# Shaping a nanobody against HmoA

The target is the archaeal heme-degrading monooxygenase HmoA: MINVGLYYKVKPGHEKDFESTFGNVVKLLKSGDTGFIDGKLYREVDDPSEYMIYTEWKDLESFEKFIKMKEYHETVDYGKTILETTPRHKIFGSSA

The starting nanobody is: EVQLVESGGGLVQAGGSLRLSCVASGITDSSILMAWYRQPPGNERDWVATIFEDRTLYADSVKGRFTVSRDNAKNTLYLQMNSLEPEDTATYYCWDFDYEIWGQGTLVTVSS

In silico complex, binder last:
């Protein structure tokens, strides 16, 4: 199991577009046997434009299949039009 | 701000080799997951290879011919391309998952 934290700052006024995009990606991932376990969208308490998406994946291979998808990269390209800053992401494994 | 710059592309005959470089600047930590993609003329962008820490994955079309590697001290991702075929002709792009950014690309042309 691997966990991925994705950190975004959204341009003011585009929050609903960002949230809708997240919802569509989750629907895609849940519609097949993708190794996607769960995804949650969090909003920063003091800044409504700051988001963190936390995803869980069966294994690294499943996650890598997702990031190679055309749909993923189309979503990333769209994100550039609604994000205020360059995102920063972190990938976590289980600690031994 | 994070930027990626590819280099090392050029014209090469079939069967030849090239090594591409992708230098990352403006990063605070070495990126965990980076990849190479390529866009053949008139076609969509295709995945080529991924490096995650020390693990590597390759598209079937390049397995055994291409090797992805990196030097974290230099913030540089490499793609060693051997036994090049005309079908490998494309603009090659470096991609960084951690920052969701692309480089501007470097053109590789393989002549028969």
């Amino acid at each position: 199991m691997i966990n991925v934290g994705l950190y975004y700052k959204v341009k003011p006024g585009h929050e609903k577009d960002f949230e809708s995009t997240f919802g569509n990606v989750v629907k895609l991932l849940k519609s097949g046997d993708t190794g996607f376990i769960d995804g949650k969208l969090y909003r920063e308490v003091d800044d409504p434009s700051e988001y963190m998406i936390y995803t869980e994946w069966k294994d690294l291979e499943s996650f890598e299949k997702f990031i190679k998808m055309k749909e993923y990269h189309e979503t990333v390209d769209y994100g550039k039009t609604i994000l205020e800053t360059t995102p920063r992401h972190k990938i976590f494994g289980s600690s031994a | 701000e994070v930027q990626l710059v590819e280099s090392g592309g050029g014209l090469v005959q079939a069967g030849g080799s090239l090594r591409l470089s992708c230098v990352a600047s403006g990063i605070t930590d070495s990126s965990i997951l980076m990849a190479w993609y390529r866009q053949p003329p008139g076609n969509e962008r295709d995945w080529v290879a991924t490096i995650f820490e020390d693990r590597t994955l390759y598209a079937d079309s390049v397995k055994g011919r291409f090797t992805v590697s990196r030097d974290n001290a230099k913030n540089t991702l490499y793609l060693q391309m051997n036994s090049l075929e005309p079908e490998d002709t494309a603009t090659y792009y470096c991609w960084d998952f951690d920052y969701e950014i692309w480089g501007q690309g470097t053109l590789v042309t393989v002549s028969s």

The site spans a helical stretch of HmoA, from L60 to K80, and neighbouring strands carrying its V4, R88, H89 and I91. Everything said here about structures and binding is computed, not measured.

Numbering runs sequentially along each chain and follows no antibody scheme. Residues belong to the nanobody unless marked as the target's or HmoA's. Each mutant is built from and compared with the incumbent, the best design so far.

## The binding loops

The first mutant combines I32→G in CDR1 with F52→Y in CDR2. The starting design cannot be placed reliably on HmoA, so neither old residue has assignable contacts. The mutant is a poorer predicted binder and is dropped. It too lacks a reliable placement, leaving the decline unexplained.

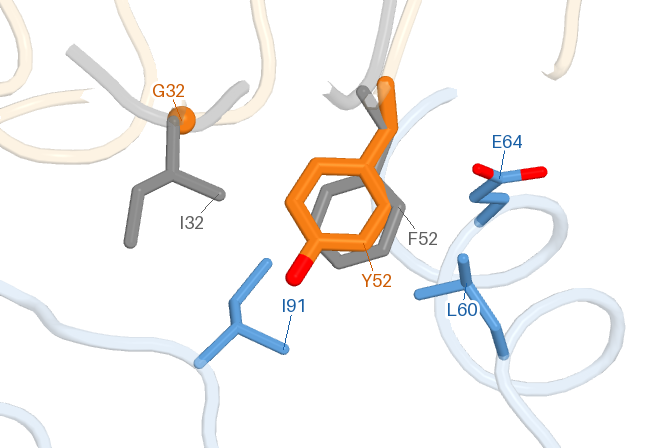
I32→G and F52→Y near target L60, E64 and I91, with old side chains gray, new ones orange and target residues blue. Each close-up shows one of several predicted models, with close polar atoms joined by dashes; the text counts only contacts that most of the models share.

Y99→R and I101→S make CDR3 more polar at two positions whose partners are likewise unknown. The predicted effect is negative. No dependable contacts show why, and the starting design stays.

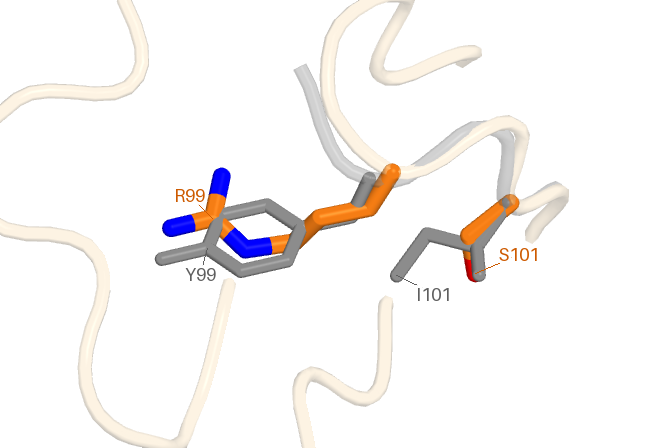
Y99→R and I101→S, with the old binder overlaid on the new pose.

L57→R adds a positive charge to CDR2, while D98→Q removes a negative one from CDR3, again with no known contacts beforehand. This mutant is a far better predicted binder and becomes the incumbent. A defined complex emerges: R57 forms a salt bridge with target E64, and Q98 makes a backbone-to-backbone hydrogen bond with target H89. Charge pairing may anchor CDR2, whereas any help from glutamine is probably indirect, since its bond uses no side-chain atoms. Neither replacement can be credited alone.

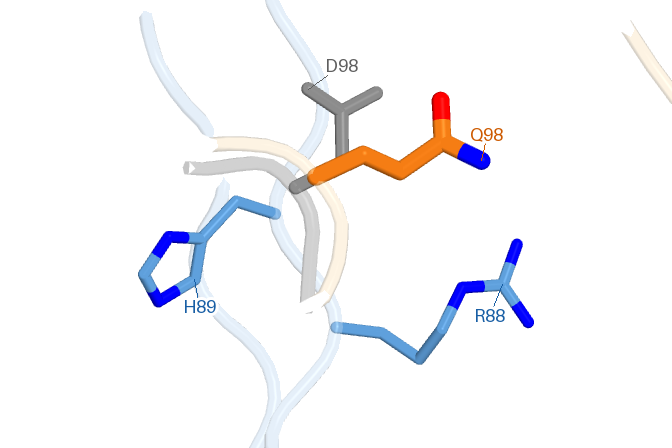
D98→Q beside target R88 and H89.

## The hydrophobic centre and its rim

L33→E changes a leucine resting on target I67 and I91. Alongside it, E100→S shortens a glutamate that touches target Y72, V76, P87 and H89, with a hydrogen bond to that tyrosine and a backbone one to target K80. The predicted effect is strongly negative, and the placement becomes uncertain. Burying a charge among hydrophobic groups is a plausible cost, as is serine's short reach.

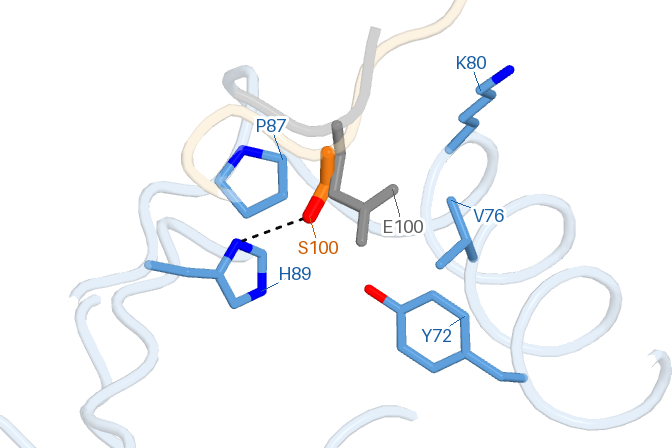
E100→S among target Y72, V76, K80, P87 and H89.

L33→I reshapes the same leucine, and W95→Y shrinks a CDR3 ring lying against target I67 and H73. The result is a much poorer predicted binder, without a trustworthy pose. Both replacements keep the general chemical class, which suggests that exact shape matters at one or both positions.

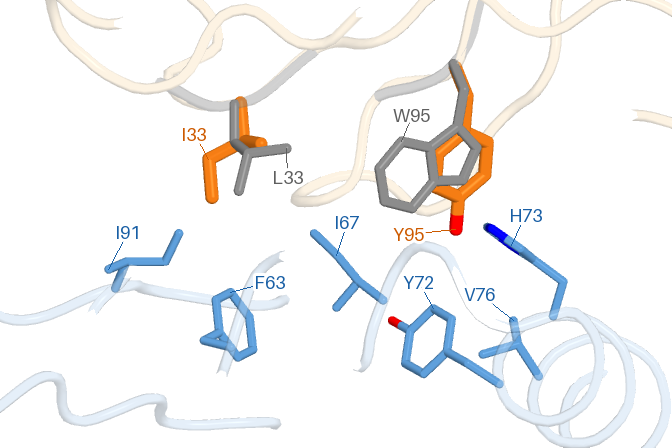
L33→I and W95→Y overlaid on the earlier pose, near target I67, H73 and I91.

Next come R55→Y, where arginine only grazes target L60, and Y99→F, where tyrosine leans on target R88. The effect on predicted binding is sharply negative, and no contacts can be assigned. The modest old contacts do not explain this, although losing a positive charge near target E64 may contribute.

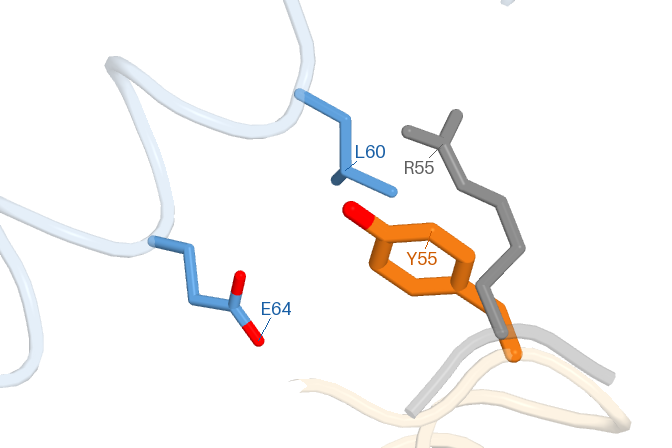
R55→Y near target L60 and E64.

F52→Y adds a hydroxyl to a ring covering target L60 and I91. Its companion, F97→V, removes a ring nestled among target V4, F63, H89 and I91, at a residue with a backbone hydrogen bond to that histidine. This is a far poorer predicted binder with no settled position. Valine may leave the hydrophobic pocket underfilled, though the pair does not isolate that effect.

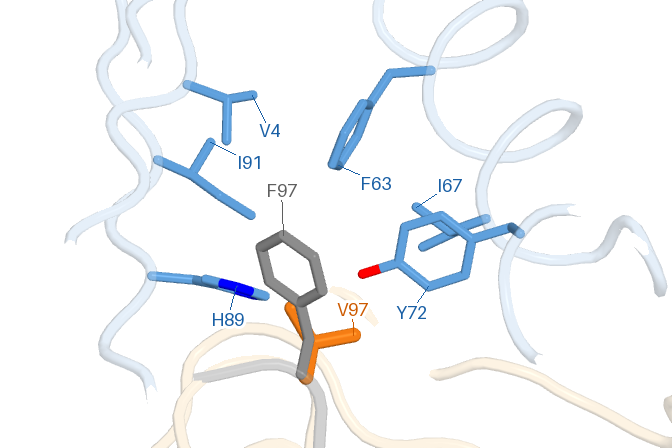
F97→V overlaid on the earlier pose, among target V4, F63, H89 and I91.

W95→F reduces the ring against target I67 and H73, and Y99→L removes the one against target R88. The predicted effect is large and negative, leaving the complex ill-defined. Broad aromatic faces suit histidine and arginine partners, so lost ring surface is a reasonable suspect.

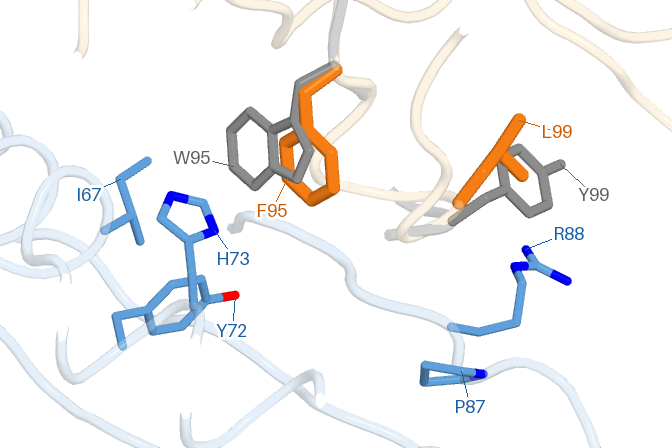
W95→F and Y99→L overlaid on the earlier pose, near target I67, H73 and R88.

## The CDR2 flank

F52→I replaces the ring on target L60 and I91, while R55→L replaces the arginine brushing target L60. The mutant is a much poorer predicted binder, though its pose is interpretable. I52 touches target L60 and E64 but leaves target I91, and L55 has no consistent partner. T50 gains a hydrogen bond to target E64. Farther away, F97 loses its backbone bond to target H89, and E100 abandons target Y72 to bond with that histidine. Changes in CDR2 thus appear to disturb CDR3, and the new hydrogen bonds do not seem to compensate.

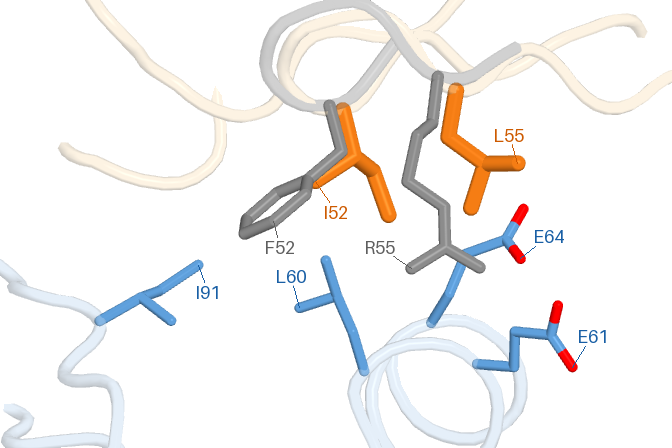
F52→I and R55→L near target L60, E61, E64 and I91.

F52→G strips away the side chain on target L60 and I91, and E100→L puts a hydrocarbon where glutamate bonds to target Y72. The predicted effect is heavily negative, with no credible placement. Lost packing and a lost hydrogen-bond acceptor could each be responsible.

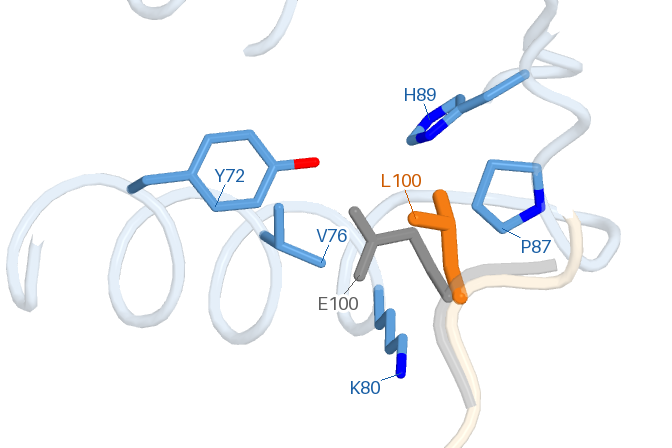
E100→L overlaid on the earlier pose, near target Y72, V76 and H89.

F52→M and Y99→L exchange the rings on target L60 and I91 and on target R88, respectively, for nonaromatic chains. A far poorer predicted binder results, its contacts unresolved. Hydrophobicity alone seems insufficient at one or both positions.

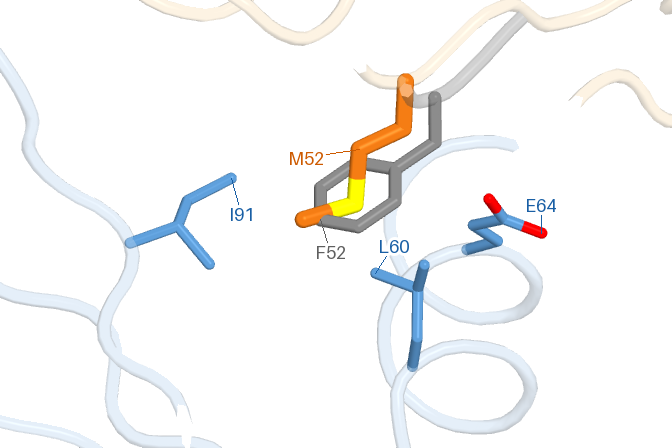
F52→M beside target L60, E64 and I91.

## Along the target's strand

L33→I alters the contact with target I67 and I91, while F97→I alters the pocket contact with target V4, F63, H89 and I91. The predicted effect is strongly negative, and the pose is no longer reliable. Isoleucine branches close to the backbone and may fit these spaces badly.

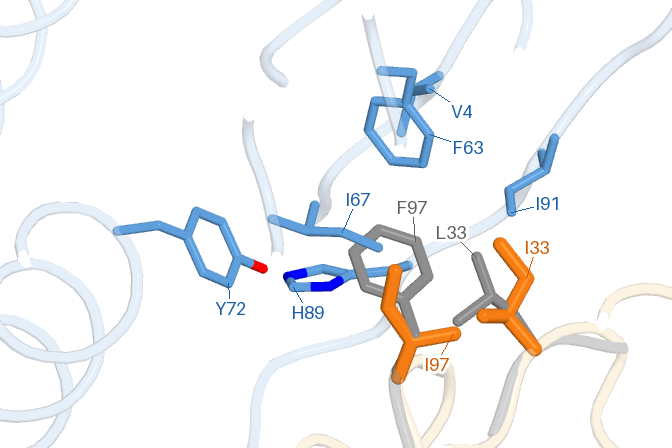
L33→I and F97→I overlaid on the earlier pose, near target F63, I67, H89 and I91.

L33→F enlarges the residue on target I67 and I91, and Y99→P replaces the tyrosine on target R88. This much poorer predicted binder cannot be positioned with confidence. Phenylalanine may crowd the centre, or proline may distort the CDR3 backbone beside the target strand.

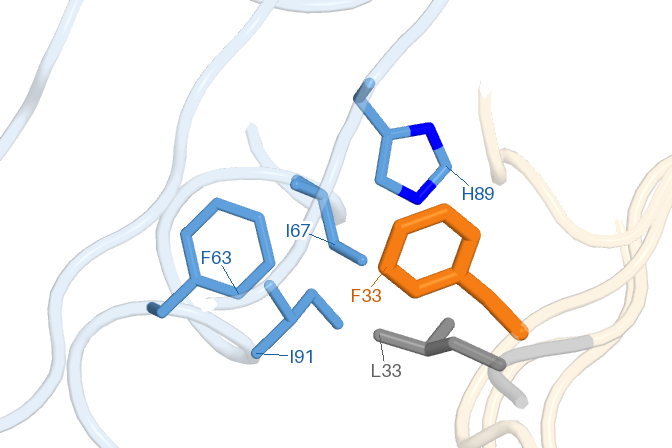
L33→F among target F63, I67, H89 and I91.

R57→L restores the original leucine where arginine pairs with target E64, and Y99→D puts an acid where tyrosine meets target R88. The predicted effect is again large and negative, with no clear pose. Aspartate could in principle pair with arginine, but that apparently cannot offset losing the ring, the CDR2 charge or both.

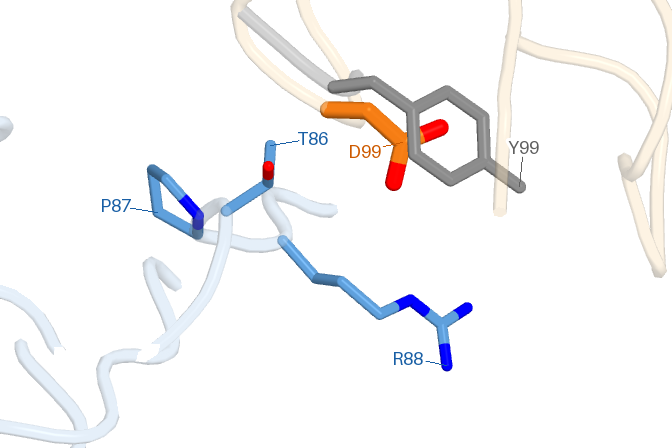
Y99→D beside target T86, P87 and R88.

I32→L changes a residue that scarcely reaches target I91, and F97→L replaces the ring in the pocket by target V4 and F63. The mutant is a far poorer predicted binder of uncertain orientation. Like valine and isoleucine, leucine may fill that pocket inadequately, though L32 could also interfere.

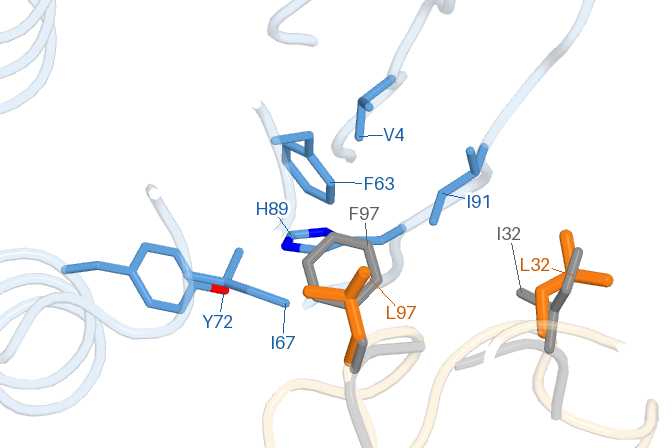
I32→L and F97→L near target V4, F63, H89 and I91.

L33→I, at the contact with target I67 and I91, now accompanies F97→M in the same pocket. The predicted effect is severely negative, and no firm contacts remain. Even flexible methionine may be unable to mimic a flat ring, but its effect cannot be separated from that of I33.

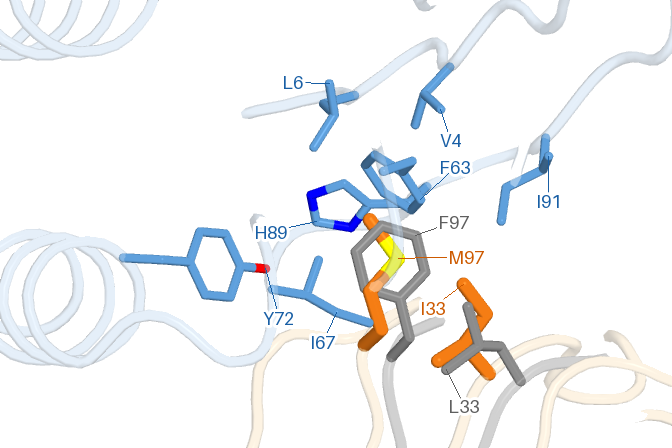
L33→I and F97→M among target V4, F63, I67, H89 and I91.

## The helical face

I32→G and F52→Y return, now on the incumbent carrying R57 and Q98, where I32 skims target I91 and F52 covers target L60 and I91. The mutant is a better predicted binder and takes over as incumbent. Y52 keeps both ring contacts, while G32 has no steady partner. The salt bridge to target E64 passes from R57 to R55, Y99 gains contact with target T86, and E100 loses target P87. Glycine's flexibility or tyrosine's hydroxyl may let the loops settle differently. The same pair hurt the starting design, so its value depends on the surrounding sequence.

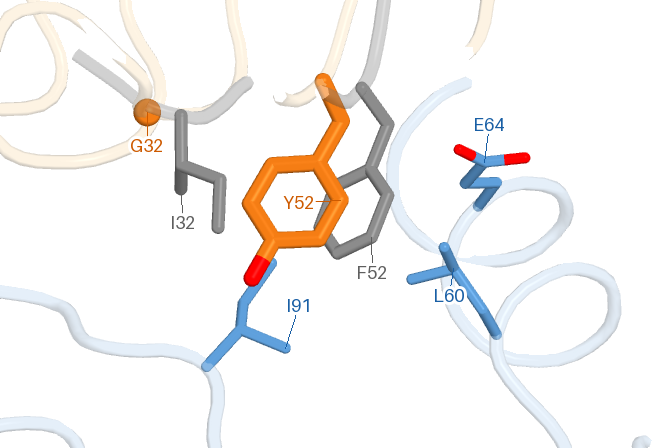
I32→G and F52→Y beside target L60, E64 and I91.

L33→E replaces the leucine on target I67 and I91, and R55→Y replaces an arginine that now lies on target L60 and pairs with target E61 and E64. The predicted effect is strongly negative, and the placement turns unreliable. A charge in the hydrophobic centre and the loss of salt bridges are both likely costs.

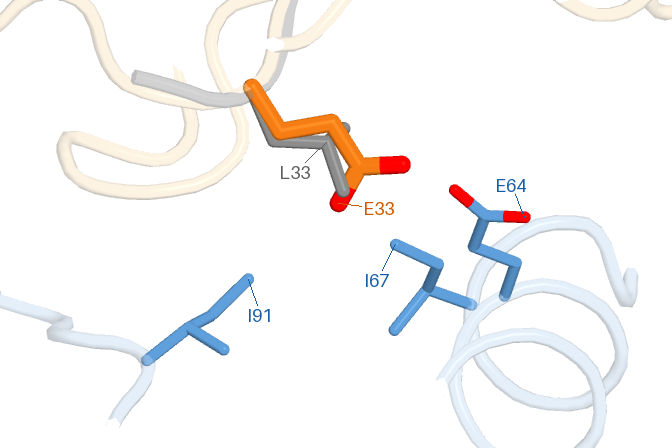
L33→E overlaid on the earlier pose, near target E64, I67 and I91.

E100→Y changes the residue touching target Y72, V76, K80 and H89, while I101→Q changes one in only glancing contact with target K80. This is a much poorer predicted binder, lacking a defined pose, so the incumbent stands. Tyrosine, like serine and leucine, may fail to reproduce glutamate's reach and hydrogen bonding.

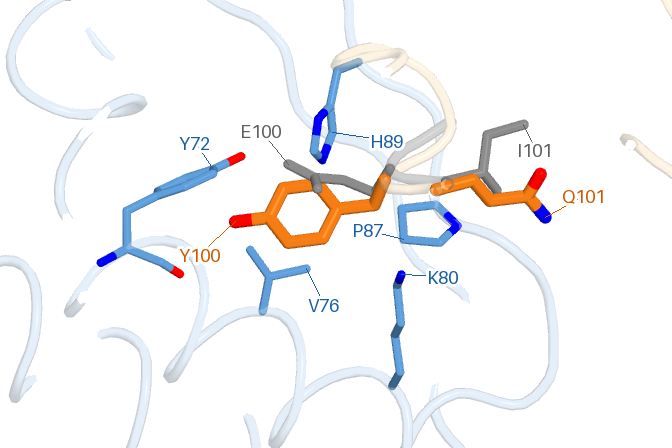
E100→Y and I101→Q overlaid on the earlier pose, near target Y72, V76, K80 and H89.

## The whole interface

The best design carries I32→G, F52→Y, L57→R and D98→Q, and is a far better predicted binder than the start, with a confidently modelled interface.

Its sequence is: EVQLVESGGGLVQAGGSLRLSCVASGITDSSGLMAWYRQPPGNERDWVATIYEDRTRYADSVKGRFTVSRDNAKNTLYLQMNSLEPEDTATYYCWDFQYEIWGQGTLVTVSS

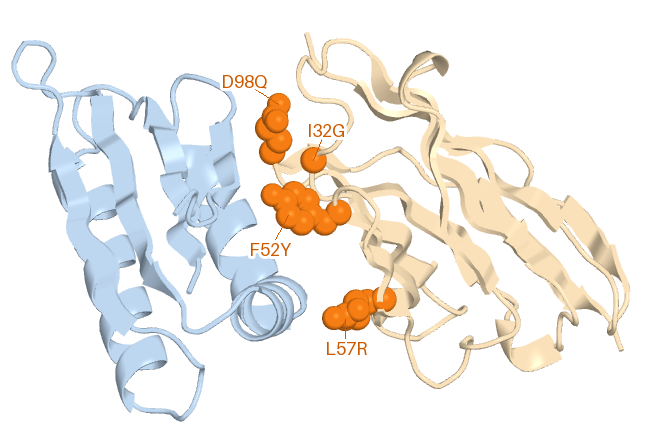
The final complex, with HmoA pale blue, the nanobody pale orange and side chains that differ from the start as orange spheres.

The predictions favor a closely fitted hydrophobic centre: L33 on target I67 and I91, W95 on target I67 and H73, F97 in the pocket by target V4 and F63, and an aromatic residue at 52 over target L60 and I91. They also favor backbone hydrogen bonds from F97 and Q98 to target H89, with Y99 against target R88 and E100 bonded to target Y72.

At the rim they favor complementary charge, with R55 pairing with target E61 and E64, and R57 with target E61. Framework residues, never varied here, complete the modelled interface: Y37 and W102 meet target H73, E44 pairs with target K70, and W47 rests on target K68.

Because replacements always come in pairs, each positional preference is an inference. Taken together, the predictions favor keeping rings at binder positions 52, 95, 97 and 99, and argue against charging or reshaping L33, removing the CDR2 arginines or replacing E100. They also counsel caution with seemingly conservative swaps at W95 and Y99.